Biochemist: The target is PTS sugar transporter subunit IIA: MIDRRVCTFLPESIDKFAAFGEIVRNCSVFDDIADRHGFLEAVIRREKIQSTGIGHGVAIAHGKVAHLGHTHIALGLSRDGIRFDDLFTDPVRLVFLIASCPTRQSEYVKALASILSWVHDDDLRTHLMEGDYSFPKVEAFLTMFSRQDFQPLSI

The starting minibinder is: EISKKLAKLEPVIKKKLKDDPETAKIFQRLYNAVFYDVSDDDDDDDGDEETVKEIIEFFEDIIDIFK

A model of the two together, with the target as the first chain:
């Protein structure tokens, strides 16, 4: 059900920076990134500027990657939640991680918009967090996410 | 150029959300994310036209999603 190229289950009781490391290491969608350690450092540096948590248990973290052919997104799933910042105090259970190329910024904006349109839906978000992958909206989201063809929620 | 167009949108968006402070926090976080991640890395780059269009559409869509 879950495509492990683009999704990983996060260990319990880890912090947000360890979560980014787990996602980069375990999601093979990032295998075309020559300097994955540099990508992870960029993600951490971006998070330290201002947390990428957006409330409702969701974070959308980001790192720029030179010479990347297209935008990649992976998802870390946390059962117990991860603290991201003091403004949005709900533990983050959906950690999205975007790799984007600076020369393809419109792809990043489209990917961001797509993810937001999907996770704004309370039914999708709740069922995804609870592991109900057969729920129709979750199944549709995971199918779109697997293809890395980021379209807005059209249902 | 991108910064100028985003600055025009910010007051309109804040006015729409002024009585919903939780949504305003989310929107401010998203506005800042685009600013940090999409605004020029080069001082002389005005941004490409497609990127500017996508940013404007993104925030128009976000207003509709979070109203």
């Amino acid at each position: 059900m879950i495509d492990r190229r683009v999704c990983t289950f996060l260990p319990e009781s880890i912090d947000k920076f360890a979560a980014f490391g787990e996602i980069v290491r375990n999601c093979s969608v990032f295998d075309d990134i020559a300097d994955r350690h540099g990508f992870l450092e960029a993600v951490i540096r971006r998070e330290k500027i201002q947390s990428t948590g957006i409330g409702h248990g969701v974070a959308i973290a980001h790192g720029k990657v030179a010479h990347l052919g297209h935008t990649h997104i992976a998802l870390g799933l946390s059962r117990d939640g991860i603290r991201f910042d003091d403004l949005f105090t709900d533990p983050v259970r959906l950690v999205f991680l975007i790799a984007s190329c600076p020369t393809r910024q419109s792809e990043y904006v489209k990917a961001l918009a797509s993810i937001l349109s999907w996770v704004h839906d309370d039914d999708l978000r709740t069922h995804l967090m609870e592991g109900d992958y057969s729920f129709p909206k979750v199944e549709a989201f995971l199918t779109m996410f697997s293809r890395q063809d980021f379209q807005p929620l059209s249902i | 150029e991108i910064s100028k167009k985003l600055a025009k949108l910010e007051p309109v968006i804040k006015k729409k959300l002024k009585d919903d402070p939780e949504t305003a926090k989310i929107f401010q976080r998203l506005y800042n994310a685009v600013f940090y991640d999409v605004s020029d890395d080069d001082d002389d780059d005005d941004g490409d036209e497609e990127t500017v269009k996508e940013i404007i559409e993104f925030f128009e869509d976000i207003i509709d999603i979070f109203k």

All structures and binding effects here come from computation, not measurement.

In the binder, do K to T at position 25, I to N at 26, and E to D at 50 and 54 loosen the hold?

Structural biologist: Yes, the predicted hold is reduced, so the starting design remains our reference. Its K25 and I26 touch target F88, and both glutamates pair with target K110. Shorter aspartates may reach less well, but the variant's placement is uncertain.

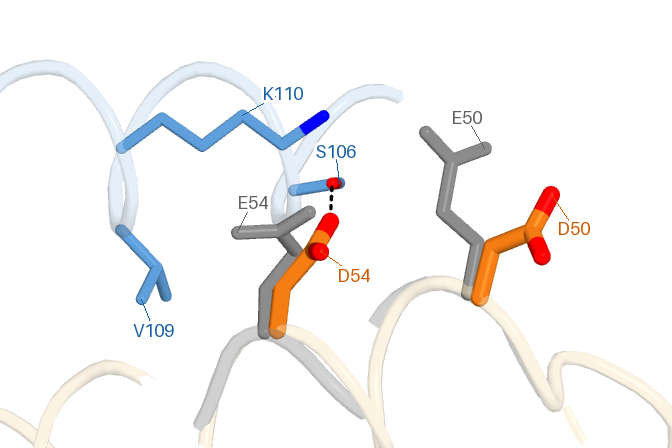
E to D at positions 50 and 54 near target S106, V109 and K110, with old side chains gray, new ones orange and target residues blue. Dashes in these pictures mark polar contacts in a single prediction; the text follows the consensus of the predictions, so the two can differ.

Biochemist: Say whether R to E at position 29, Y to F at 36, E to Q at 50 and F to K at 66 hurt or help.

Structural biologist: They hurt predicted binding greatly, and no reliable complex emerges. Binder R29 had a salt bridge to target D85, making charge reversal one suspect.

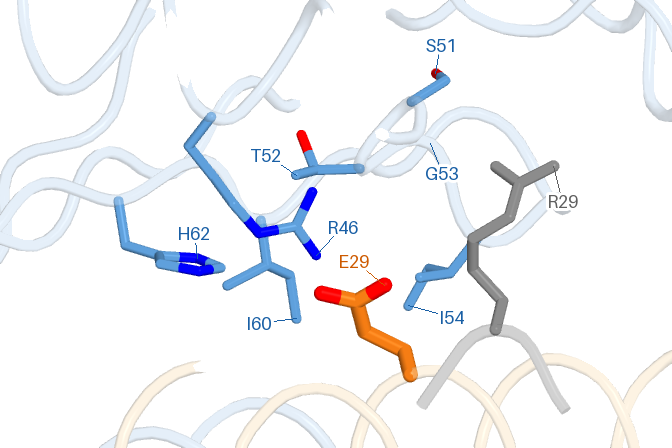
R to E at position 29 near target S51 and G53.

Biochemist: Might K to I at position 25 with D to V at 37 bind more poorly?

Structural biologist: No, similar binding is expected, and neither is kept. Binder I25 still contacts target L87 and F88. Valine gives up a salt bridge to target R46 but gains contact with target Q105, perhaps an even trade.

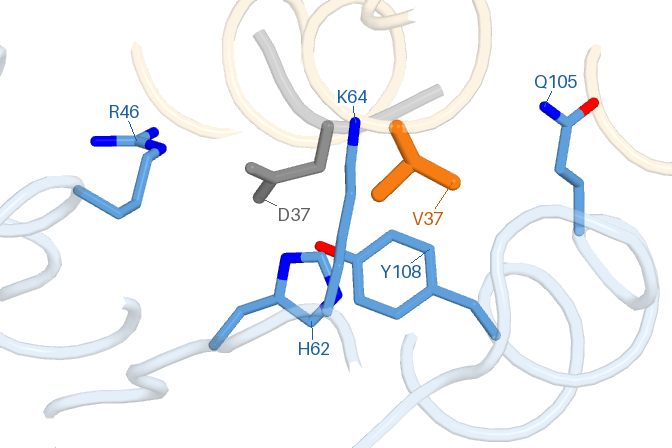
D to V at position 37 near target R46, H62 and Y108.

Biochemist: Do A to S at position 33, Y to D at 36, D to V at 37 and D to N at 44 strengthen or weaken the complex?

Structural biologist: They greatly strengthen the modelled complex, which becomes the reference. Serine hydrogen-bonds to target R46, aspartate to target H62, and asparagine anchors a previously unengaged loop position to target Q105. Moving the acid from 37 to 36 sacrifices tyrosine's packing but may satisfy the histidine while valine covers target Y108. No substitution earns sole credit.

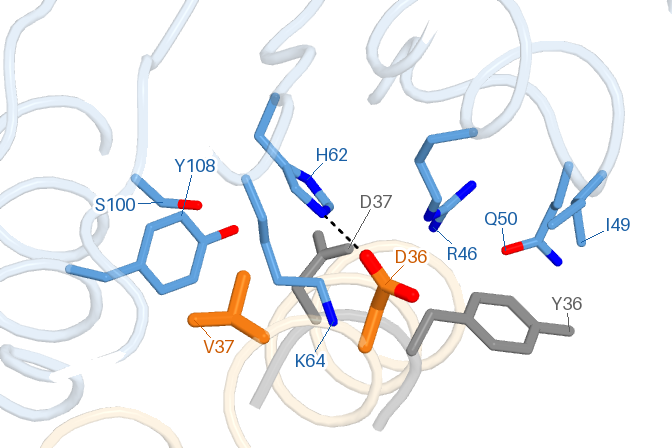
Y to D at position 36 and D to V at 37 near target H62, K64 and Y108.

Biochemist: Do D to T at position 61 and F to Y at 66 reduce the hold?

Structural biologist: No, the predicted hold becomes firmer, and both join the reference. Binder position 61 gains contact with target S117, while 66 leaves target H120. Neutral threonine may be easier to bury than aspartate, though its effect isn't isolated.

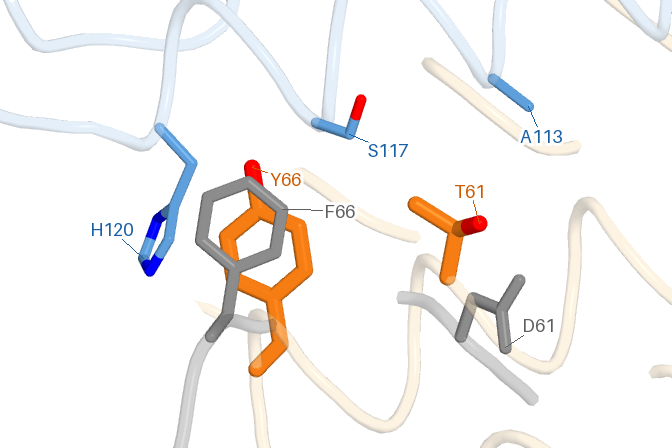
D to T at position 61 and F to Y at 66 near target S117 and H120.

Biochemist: Do R to T at position 29, V to Y at 34, N to T at 44 and I to N at 65 hurt or help?

Structural biologist: They badly hurt predicted binding, leaving no trustworthy placement. Possible costs include arginine's salt bridge and isoleucine's packing against target L116 and H120.

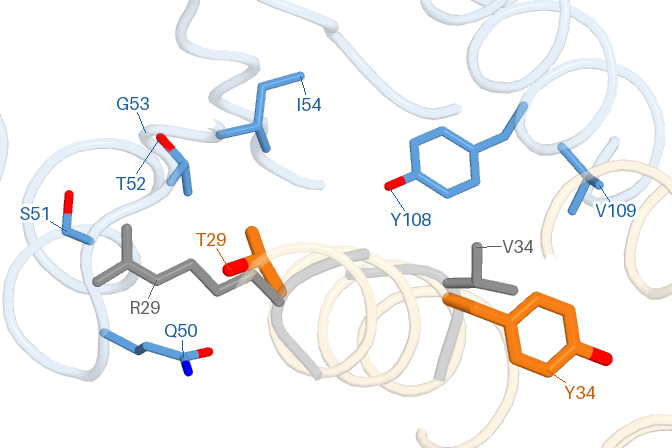
R to T at position 29 and V to Y at 34 near target S51 and Y108.

Biochemist: Might D to Y at position 40 with F to A at 58 bind more poorly?

Structural biologist: Yes, far poorer binding is expected. Tyrosine touches target K64 without aspartate's salt bridge, and alanine cannot reach target L112, A113 and L116, probably leaving a hydrophobic gap.

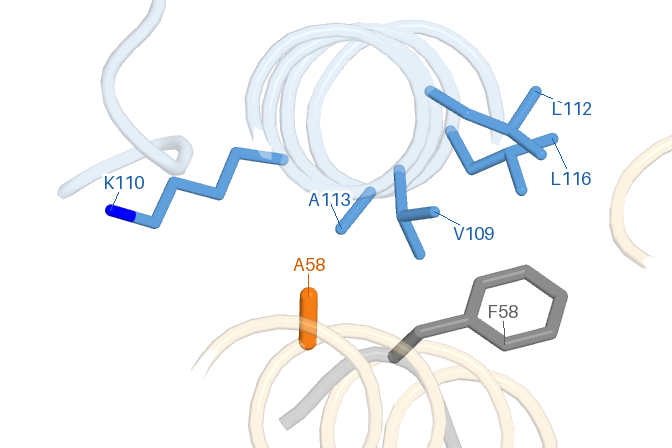
F to A at position 58 near target V109, L112 and L116.

Biochemist: Do K to W at position 25, L to Y at 30, D to S at 36 and D to H at 45 strengthen or weaken the complex?

Structural biologist: They sharply weaken the modelled complex. Positions 25 and 30 keep their partners, but 36 loses target K64 and 45 loses target T103, suggesting those polar links matter.

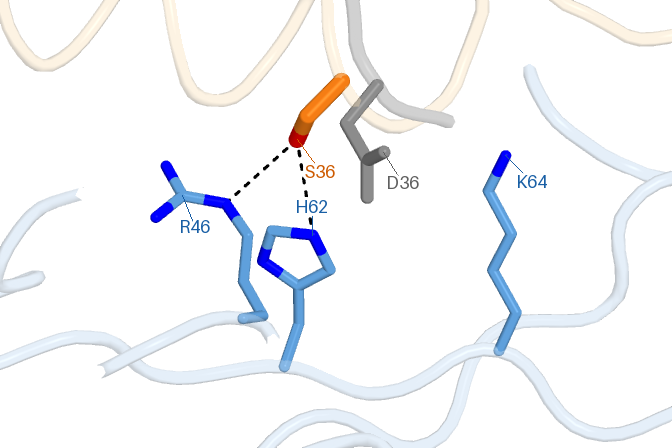
D to S at position 36 near target R46, H62 and K64.

Biochemist: Do S to A at position 39 and T to I at 51 loosen the hold?

Structural biologist: Yes, the predicted hold drops steeply. Neither residue at 39 steadily touches the target, and isoleucine increases contact with target Q105 and S106. These contacts don't explain the drop.

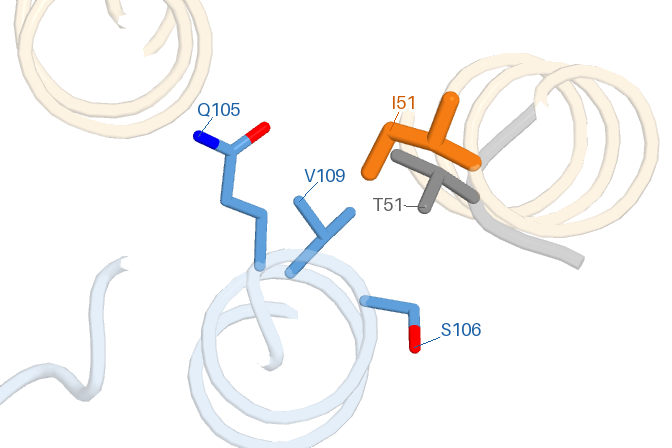
T to I at position 51 near target Q105 and S106.

Biochemist: Say whether S to Q at position 33 and N to S at 44 hurt or help.

Structural biologist: They severely hurt computed binding. Glutamine reaches target T52, but serine at 44 loses the hydrogen bond to target Q105, and binder D36 loses its salt bridge. The losses apparently dominate.

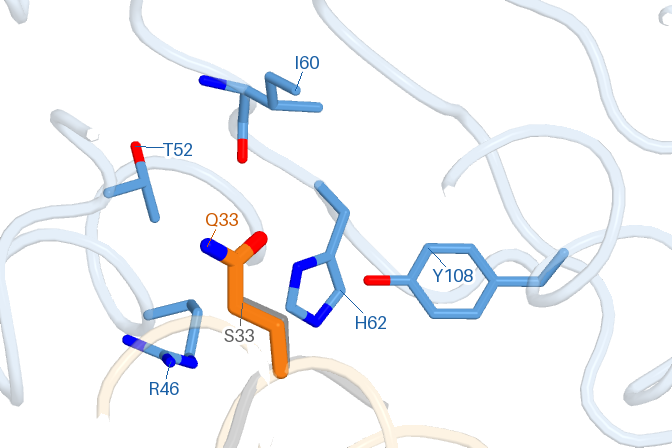
S to Q at position 33 near target T52, H62 and Y108.

Biochemist: Might E to D at position 22, K to I at 25, D to L at 43 and D to E at 46 impair binding?

Structural biologist: Yes, much poorer binding is expected. Positions 22 and 25 stay engaged, but 46 loses its network with target T103 through S106, and binder D40 and N44 lose bonds too. The loop seems dislodged.

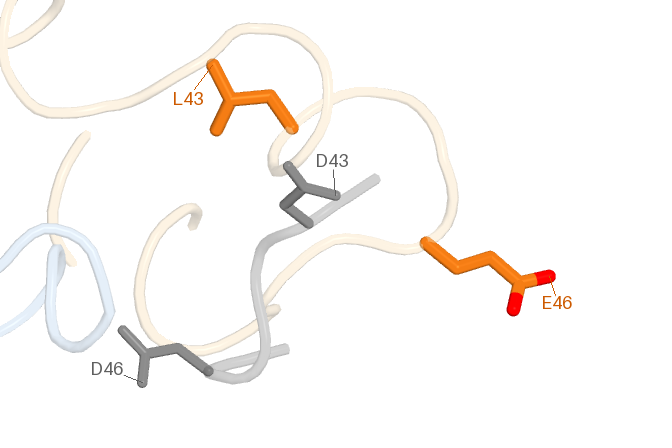
D to L at position 43 and D to E at 46, with the old binder overlaid on the new pose.

Biochemist: Do E to G at position 54 and I to M at 55 strengthen or weaken the complex?

Structural biologist: They greatly weaken the predicted complex. Methionine retains contact with target V109, but glycine loses target S106 and K110 and may destabilize the binder's helix.

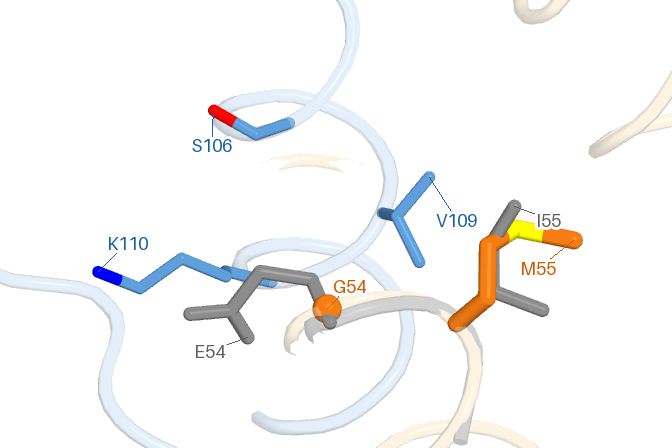
E to G at position 54 and I to M at 55 near target V109 and K110.

Biochemist: Do R to T at position 29 and N to S at 44 reduce the hold?

Structural biologist: Yes, the computed hold is much reduced. Threonine touches only target T52, giving up arginine's bonds to target G53 and D85, while serine merely grazes target Q105. Both seem too short.

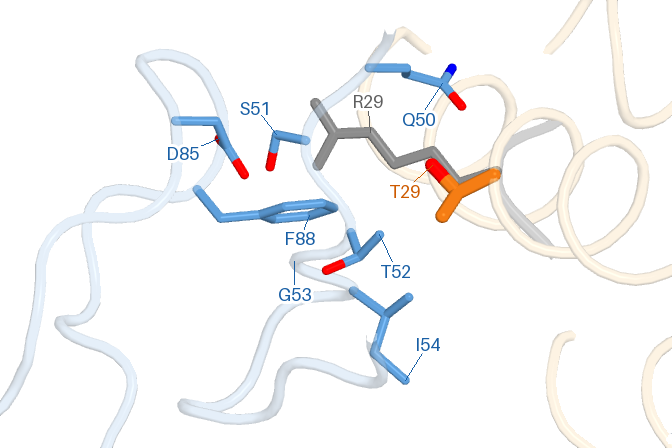
R to T at position 29 near target T52, G53 and D85.

Biochemist: Do E to S at position 50 and I to M at 55 hurt or help?

Structural biologist: They hurt predicted binding greatly. Position 50 still brushes target S106 and 55 still meets target V109, so the contacts offer no explanation.

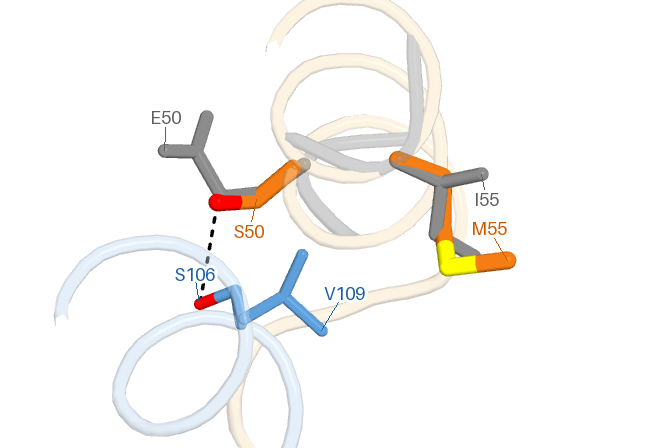
E to S at position 50 and I to M at 55 near target S106 and V109.

Biochemist: Might D to N at position 20, F to A at 27, D to E at 46 and I to V at 55 impair binding?

Structural biologist: Yes, far weaker binding is expected. Glutamate keeps several bonds but loses those to target T103 and R104, while valine still meets target V109. Positions 20 and 27 lie outside the interface, though removing phenylalanine could loosen the binder's fold.

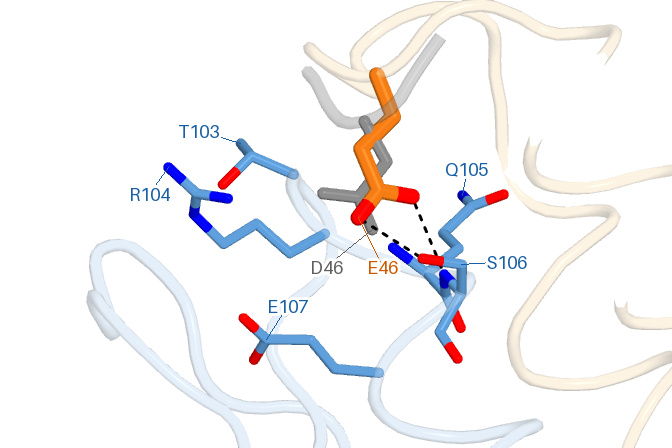
D to E at position 46 near target T103, R104 and S106.

Biochemist: Do V to Y at position 37 and D to Q at 46 strengthen or weaken the complex?

Structural biologist: They severely weaken the modelled complex. Tyrosine adds hydrogen bonds to target S100 and C101, but glutamine loses aspartate's whole network, which plausibly outweighs them.

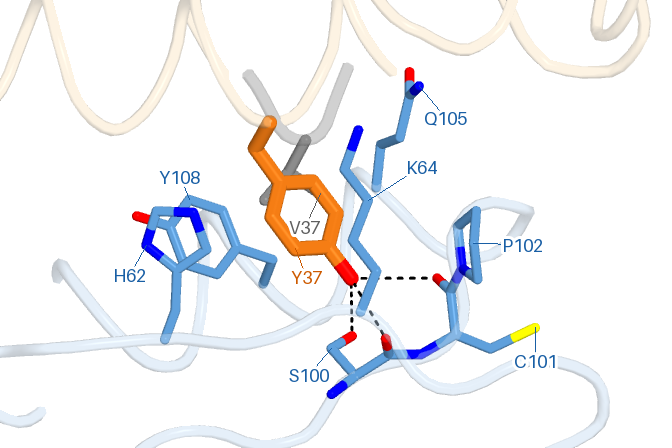
V to Y at position 37 near target H62, S100 and C101.

Biochemist: Which design is best overall?

Structural biologist: The fifth trial's, predicted to bind far better than the start. It carries S33, D36, V37, N44, T61 and Y66: EISKKLAKLEPVIKKKLKDDPETAKIFQRLYNSVFDVVSDDDDNDDGDEETVKEIIEFFETIIDIYK

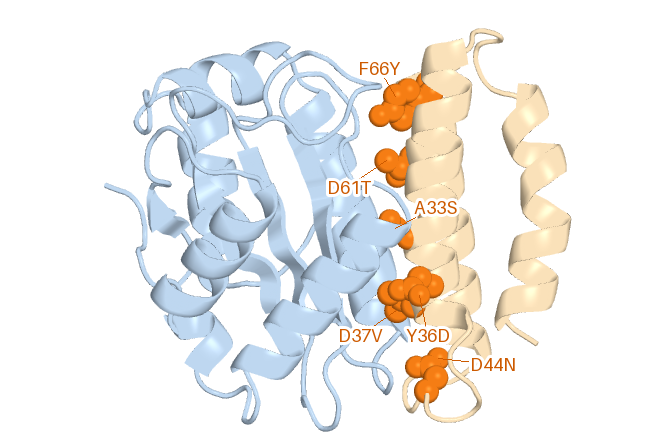
The final complex, with target pale blue, binder pale orange and substituted side chains as orange spheres.

Biochemist: What does this target want from a binder?

Structural biologist: The predictions favor a long, positive arginine at binder position 29 for target D85, aspartates at 36 and 40 for target K64, and compact valine at 37 against target H62 and Y108. In the binder's loop, they favor N44, D45 and D46 hydrogen-bonding along target T103 through S106. Hydrophobic binder L30, I55, F58 and I65 cover the target helix around V109 and L116, with binder T61 alongside.

Because substitutions come in groups, individual preferences are inferences. Still, the predictions discourage shortening binder R29, N44 or F58, lengthening D46, putting glycine at 54 or methionine at 55, and trading polar anchors for bulk.